Q: The target is the flagellar protein FliT from Gammaproteobacteria: MIMVALKPEQQISAQVEQCRRLASVLTMTRQMLVDAGNGEWEQVAKRELERREDLAACFSDPVPAADVELVAQAMAALLHLNEELMAKLKIARTEVMMLAREHTRGQHAVDSYQAVDAGLRVIS

The starting nanobody, numbered sequentially along its chain, is: EVQLVESGGGLVQPGGSLTLSCAASGFTKEITIMAWYRQAPGKKRELVAGIIIDGITKYADSVKGRFTISRDNAKNSVYLQMNSLRAEDTAVYYCAAERLIGPSRLEFAEYWGQGTLVTVSS

A model of the two together, with the target as the first chain:
């Protein structure tokens, strides 16, 4: 009987797959916070759509029993970061709305903020 | 040039403790996941513990409660505290690092250390 050993790279990838998915979502969320801090709300809106899709894909299959604690930790971290994003959005929205009374350029920024807000509420 | 350097391996008696360290150098960007794997003779390499940049951890069932992974993001270093060691923990332990790359949100670059031998024997 000939035993064919599995390649270590294939087995290793399967073992960390959930870690990779969750790490990607969390990394994306931290980048959104950086973008928000720099006033790049169009980038936040674009990235929020990507994050929404990736998060949905993370749960398209049942969570393996071995990963339940990992997922719980990741979701808690995501909710915390999401609250921080919502706080930044509230401040930025207020500032732009005051400027929008005097200038039409503020309307474009308001539309971006509204898209981000809607996306963040889905995750919350 | 990216390098992972493991240290802390050695011979230890059953019930003893050992701390493995892994220092990563040459990275210009944030390391997303750091992990320890092990491979015993005649067995496949298995994940022992992983930790992502947010401090979130995963452990193999065989080591839960005995092993603790931690990382120092400022130093790009990861540690594995191994307590209550058993003969079955004898293996070469490998440090691994993964970095999220490119525009792909699920594409990772993998980096590996040379391995450090842990022997648990009377």
């Amino acid at each position: 009987m000939i035993m064919v050993a599995l390649k270590p790279e294939q087995q290793i990838s399967a073992q960390v797959e959930q870690c990779r998915r969750l790490a990607s979502v969390l990394t994306m969320t931290r980048q959104m916070l950086v973008d928000a801090g720099n006033g790049e709300w169009e980038q936040v809106a674009k990235r929020e759509l990507e994050r929404r899709e990736d998060l949905a894909a993370c749960f398209s299959d049942p969570v393996p029993a071995a990963d339940v604690e990992l997922v719980a930790q990741a979701m808690a971290a995501l909710l915390h970061l999401n609250e921080e994003l919502m706080a930044k959005l509230k401040i930025a929205r207020t500032e732009v709305m005051m400027l929008a009374r005097e200038h039409t350029r503020g309307q474009h920024a308001v539309d971006s903020y509204q898209a981000v807000d809607a996306g963040l509420r889905v995750i919350s | 040039e990216v390098q992972l350097v493991e240290s802390g391996g050695g011979l230890v008696q059953p019930g003893g403790s050992l701390t493995l360290s892994c220092a990563a150098s040459g990275f210009t960007k944030e390391i997303t996941i750091m992990a320890w794997y092990r491979q015993a003779p005649g067995k496949k390499r298995e994940l022992v513990a992983g930790i992502i940049i947010d401090g979130i951890t995963k452990y193999a069932d065989s080591v839960k409660g005995r092993f603790t992974i931690s990382r120092d993001n400022a130093k790009n270093s990861v540690y594995l505290q191994m307590n209550s060691l058993r003969a079955e923990d004898t293996a070469v332990y490998y440090c691994a690092a993964e970095r999220l790359i490119g525009p792909s949100r699920l594409e990772f670059a993998e980096y590996w250390g040379q391995g450090t031998l842990v022997t648990v024997s009377s």

A: All structures and outcomes here are computed by a prediction model, not measured, and real binding may differ.

Q: What does E98G do in the binder's CDR3?

A: E98 forms a salt bridge with target R20. Predicted affinity falls sharply, and the model cannot place the mutant reliably. Glycine removes the charge pair and may also loosen the loop.

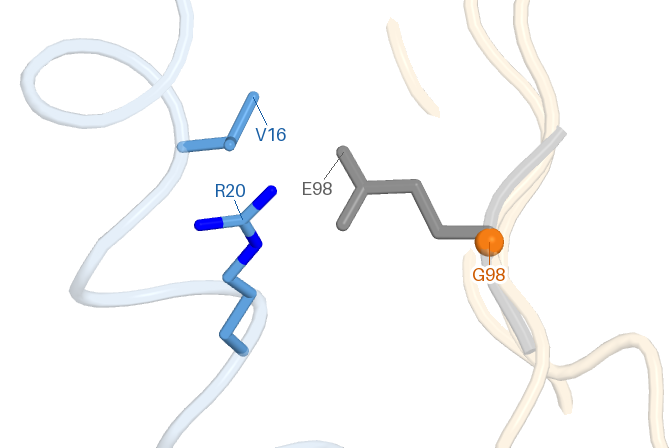
E98G is overlaid on the earlier pose near target V16 and R20, with the old side chain gray, the new orange and target residues blue. Each close-up shows one of several predicted models, with close polar atoms joined by dashes; the text counts only contacts that most of the models share.

Q: And T57D, in CDR2?

A: The backbone of T57 hydrogen-bonds to target Q73. This mutant ranks lower, with no dependable pose. Aspartate could make the same bond, so its charge or backbone preferences may be responsible.

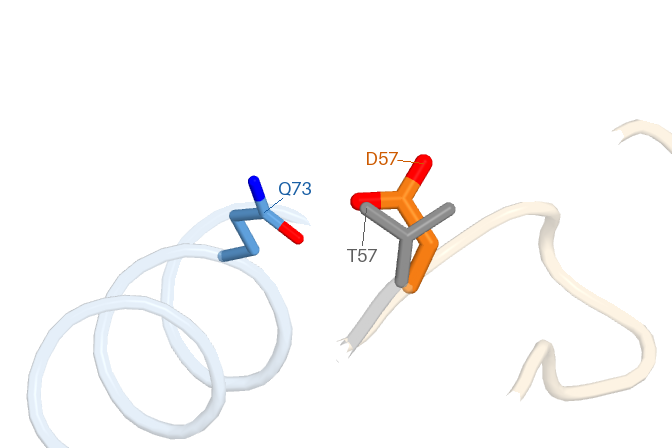
T57D is shown beside target Q73.

Q: What about E30D with I52S?

A: E30 in CDR1 has no consistent contact, while I52 in CDR2 rests against target A23. The pair is predicted to be very harmful, leaving the binding mode uncertain. Lost hydrophobic packing is plausible, but neither substitution is tested alone.

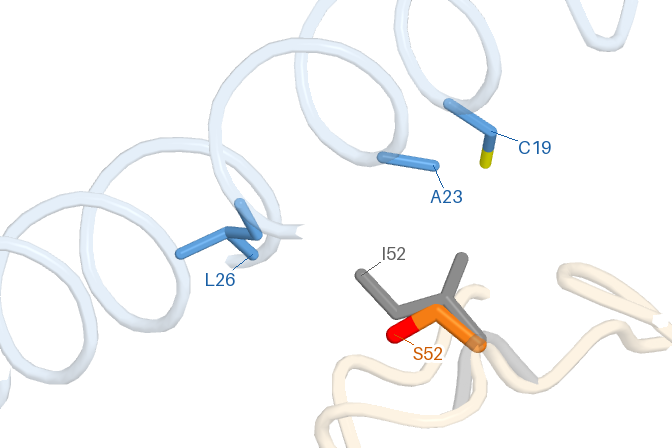
I52S is overlaid on the earlier pose near target C19, A23 and L26.

Q: How do D54G, I56V and L106R fare together?

A: In CDR2, binder D54 touches target L26 and pairs with R30, and I56 meets target Q73 and A74. In CDR3, L106 lies against target R21. Predicted affinity rises, and this becomes the working design.

R106 forms salt bridges with target E53 and D54 and hydrogen-bonds to the E50 backbone. V56 adds target L70, while G54 only grazes target R30, which binder I53 now contacts. Arginine seems suited to that acidic patch, though the credit cannot be divided.

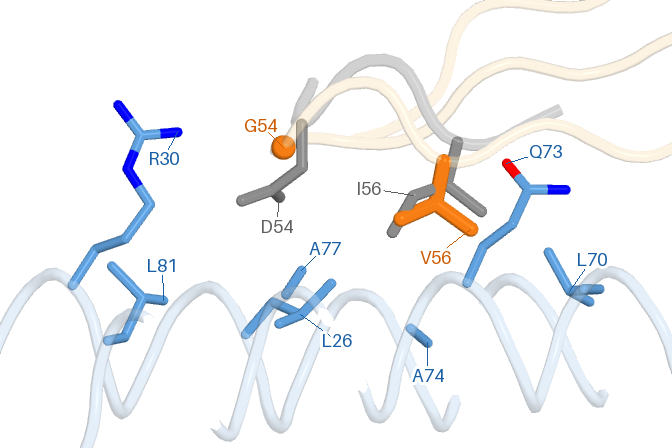
I56V and D54G appear with target L26, R30, L70, Q73 and A74.

Q: What happens with K58R in CDR2?

A: K58 lies along target C19 and L70, pairs with D67 and hydrogen-bonds to the Q15 backbone. The modelled interface deteriorates greatly. Arginine keeps the salt bridge but loses the hydrogen bond, and binder framework residues Y37, R45 and L47 lose interactions with target I12 or Q15. Its bulkier tip may shift the nanobody.

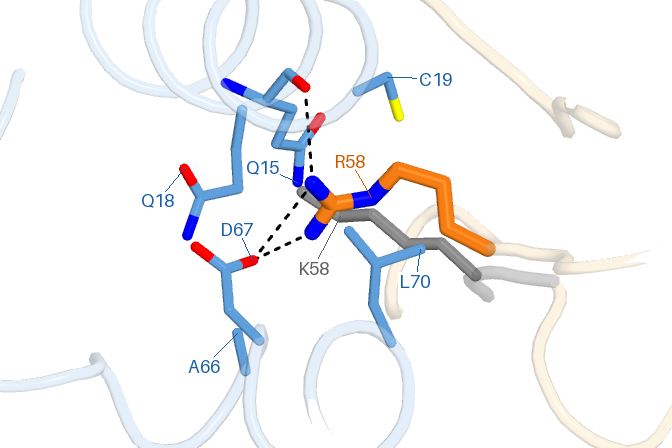
K58R is shown among target Q15, C19, D67 and L70.

Q: And T32I with S104I?

A: T32 in CDR1 touches target A23, and S104 in CDR3 brushes target M28. By the model, the mutant is much less likely to bind. No reliable pose emerges to explain why.

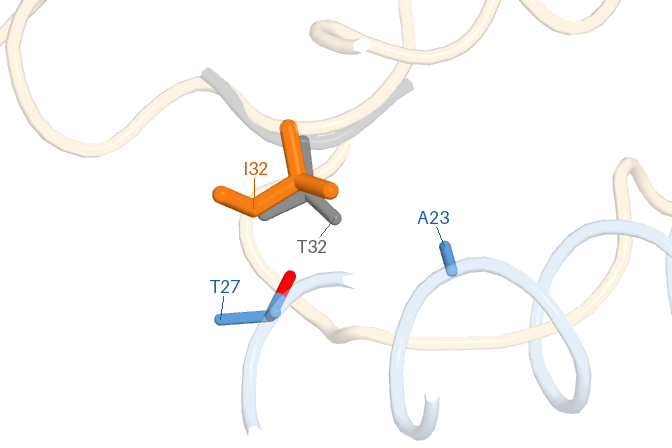
T32I is overlaid on the earlier pose near target A23 and T27.

Q: What about combining T32V, I53T and K58R?

A: T32 meets target A23, I53 in CDR2 covers target A23, L26 and R30, and K58 links target Q15 and D67. Predicted affinity falls. V32 adds target T27, but T53 makes only glancing contacts. R58 keeps the Q15 bond here, yet the same framework interactions disappear, again suggesting that arginine disturbs the fit.

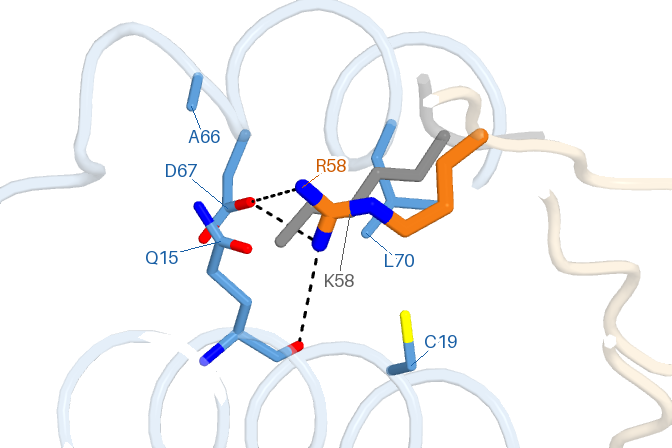
K58R appears with target Q15, C19, A66, D67 and L70.

Q: What do V56I and G102R do?

A: V56 touches target L70, Q73 and A74, while G102 in CDR3 has no stable partner. The modelled interface improves, and both substitutions join the working design.

I56 keeps target Q73 and A74, and R102 makes no lasting contact. Binder P103 now touches target M28 and hydrogen-bonds to S24 in place of binder R105. R106 trades target E53 for E17, and binder K64 loses its salt bridge to target E69. A reshaped CDR3 may explain the gain, but neither substitution is isolated.

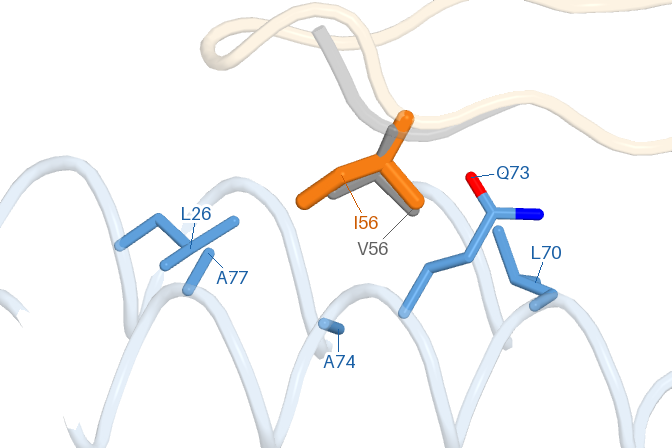
V56I is shown near target L70, Q73 and A74.

Q: How does I56W compare?

A: I56 sits against target Q73 and A74. The mutant ranks far lower. Tryptophan reaches target L26 and A77 but leaves A74, while binder K58 and R45 lose target L70 and I12, respectively. The ring is probably too large to fit without displacing other contacts.

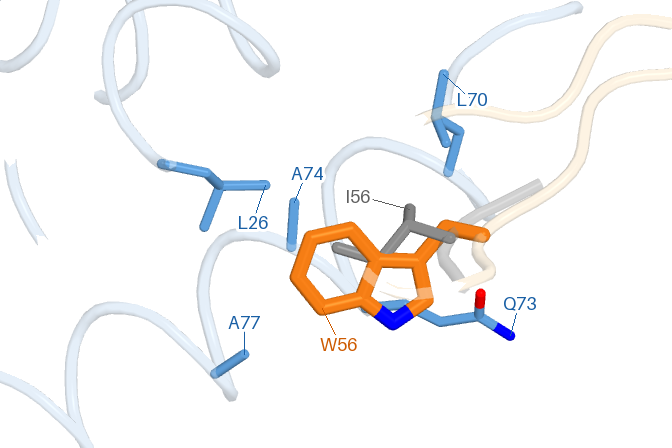
I56W appears among target L26, Q73, A74 and A77.

Q: And I53L, E98D and R106Y?

A: I53 contacts target L26, T27 and R30, E98 pairs with target R20, and R106 with target E17 and D54. Predicted affinity falls steeply, and the pose is unresolved. Shortening one charged side chain and neutralizing another could weaken both sets of salt bridges.

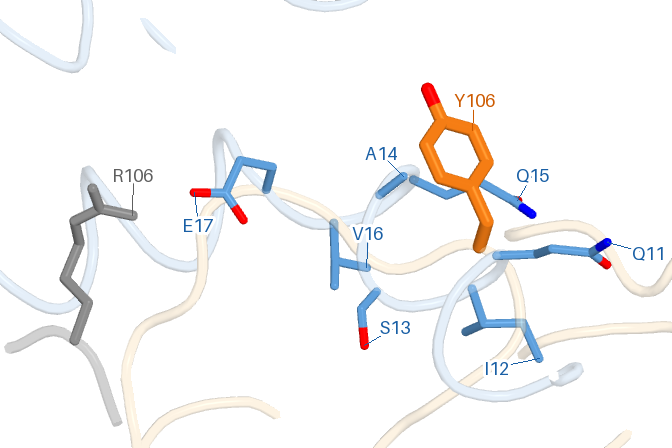
R106Y is overlaid on the earlier pose, with target Q11 through E17 drawn.

Q: What about I53T, K58Y and E98A?

A: I53 lies against target L26, T27 and R30, while K58 and E98 pair with target D67 and R20. The combination is predicted to be very harmful and yields no trustworthy pose. Removing two salt bridges is a likely cause.

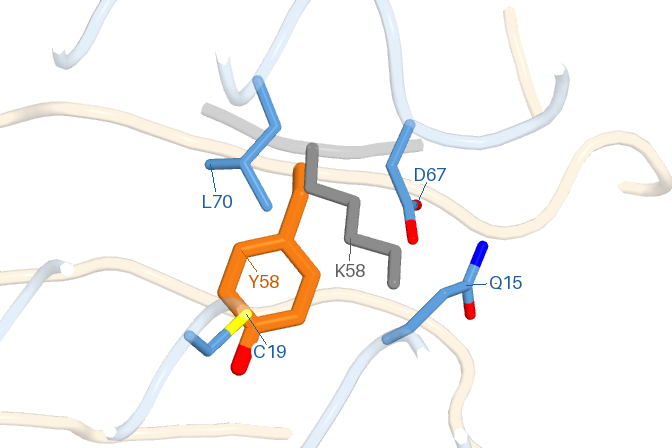
K58Y is shown with target Q15, C19, D67 and L70.

Q: What does G54F do?

A: Binder G54 has no steady partner. The mutant is more likely to bind, by the model, and becomes the working design. F54 nestles against target L26, R30 and L81, while binder I53 gives up R30. The ring probably covers hydrophobic surface that glycine leaves exposed.

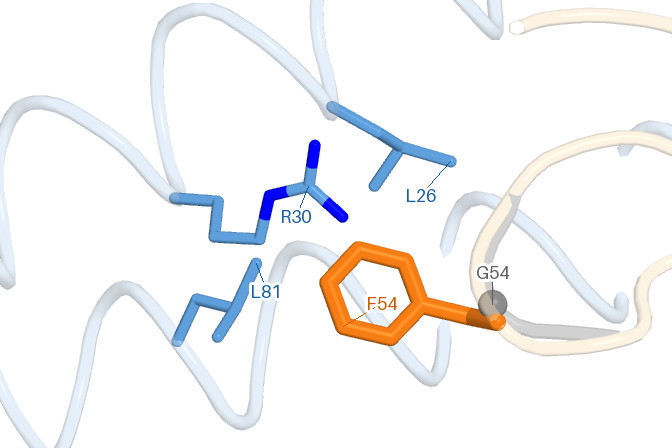
G54F appears beside target L26, R30 and L81.

Q: How about I33Y, T57V and R106L?

A: I33 in CDR1 touches target C19, R20 and A23, T57 bonds to target Q73, and R106 pairs with target D54. The modelled interface deteriorates markedly. Y33 shifts to target V16 and C19, V57 loses the hydrogen bond, and L106 keeps its packing without the salt bridge. Any of these could contribute.

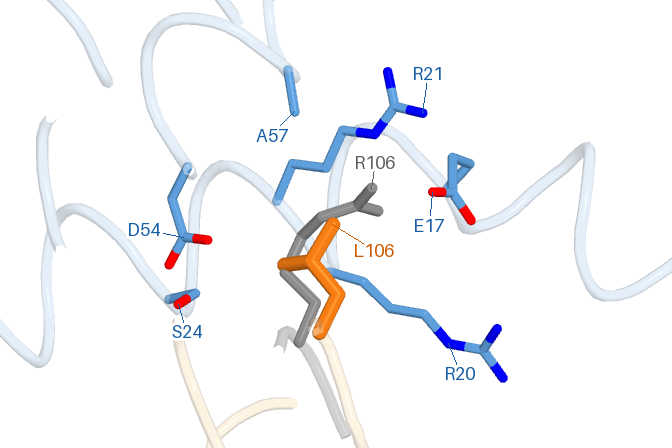
R106L is shown near target E17, R21, S24 and D54.

Q: And I53T with F54G?

A: I53 touches target L26 and T27, and F54 covers target L26, R30 and L81. The mutant ranks lower. T53 hydrogen-bonds to target R30, but G54 hardly reaches the target, so the new bond apparently cannot replace the lost packing.

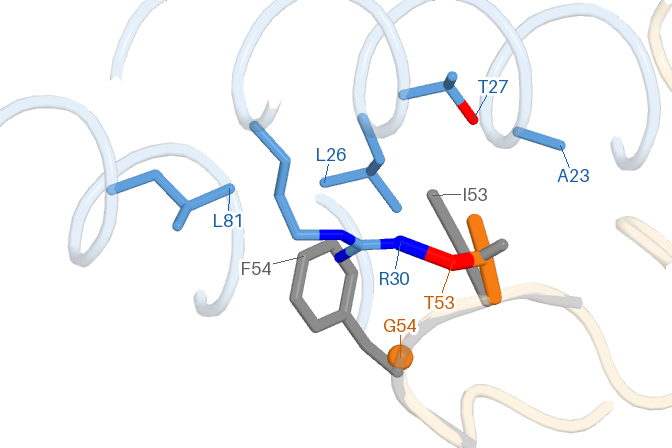
I53T and F54G appear with target A23, L26, T27, R30 and L81.

Q: What happens with S104G?

A: S104 rests on target E50. The substitution is predicted to be harmless but no real help, and is not kept. G104 only skims target M28, E50 and D54, suggesting that the serine contributes little.

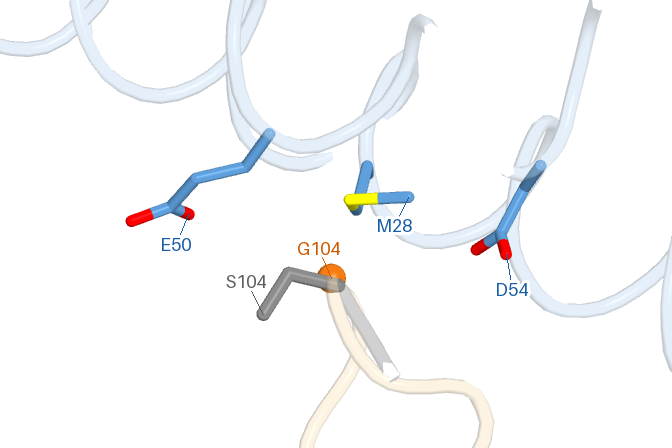
S104G is shown near target M28, E50 and D54.

Q: What about I53T with R105L?

A: I53 meets target L26 and T27, while R105 in CDR3 has no persistent contact. Predicted affinity falls. T53 bonds to target R30 but loses T27, and L105 finds no partner. Hydrophobic bulk may matter at binder position 53, though R105L could also act indirectly.

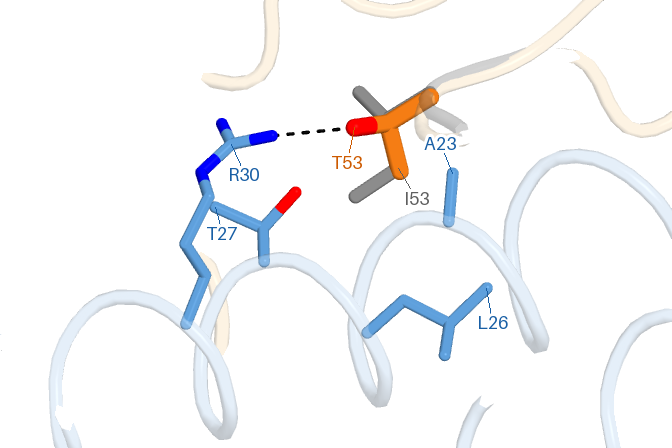
I53T appears beside target A23, L26, T27 and R30.

Q: And I52V, I53V and Y59K in CDR2?

A: I52 contacts target C19, L22 and A23, I53 contacts target L26 and T27, and Y59 has no regular partner. The set is predicted to be harmful. The valines lose target L22 and T27, and K59 stays unengaged. The shorter side chains probably fill the surface less well.

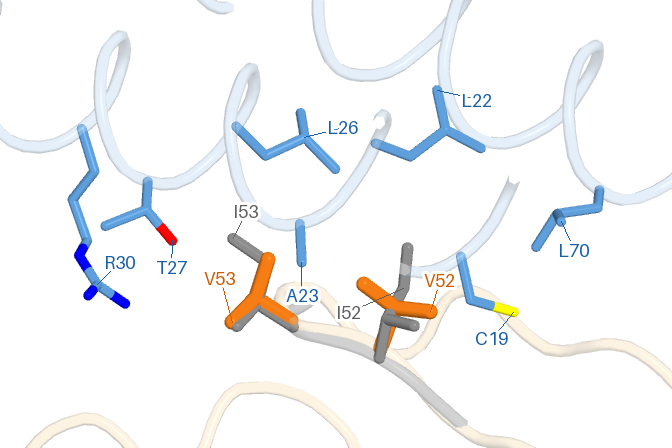
I52V and I53V are shown with target C19, L22, A23, L26 and T27.

Q: Which design ranks highest overall?

A: The working design carrying D54F, G102R and L106R relative to the start, which it far outranks in the predictions: EVQLVESGGGLVQPGGSLTLSCAASGFTKEITIMAWYRQAPGKKRELVAGIIIFGITKYADSVKGRFTISRDNAKNSVYLQMNSLRAEDTAVYYCAAERLIRPSRREFAEYWGQGTLVTVSS

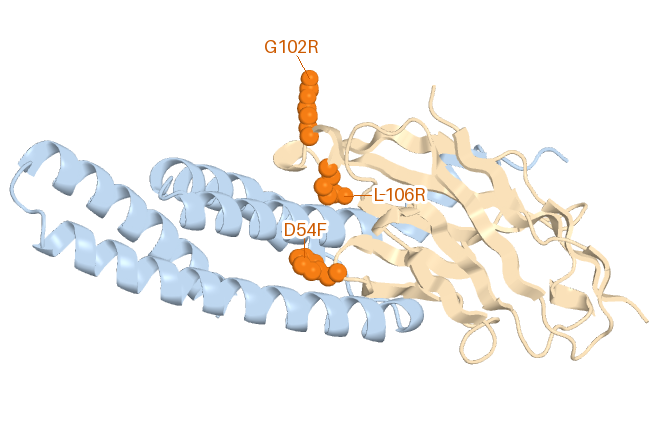
The whole final complex shows the target in pale blue and the binder in pale orange, with side chains that differ from the start as orange spheres.

Q: What does this target want from a binder?

A: The predictions favor hydrophobic packing along its helices: binder I33, I52 and I53 against the target stretch from C19 to T27, F54 over target L26, R30 and L81, and a modest aliphatic side chain at binder position 56. Framework contacts with target I12 and Q15, and T57's backbone bond to target Q73, extend that surface.

They also favor matched charges: binder E98 and E110 with target R20, K58 with target D67, and R106 with target D54. They disfavor glycine at binder position 98, tryptophan at 56, aspartate at 57 and arginine at 58. Smaller residues at 52 and 53 also look best avoided, although that evidence comes only from combined substitutions.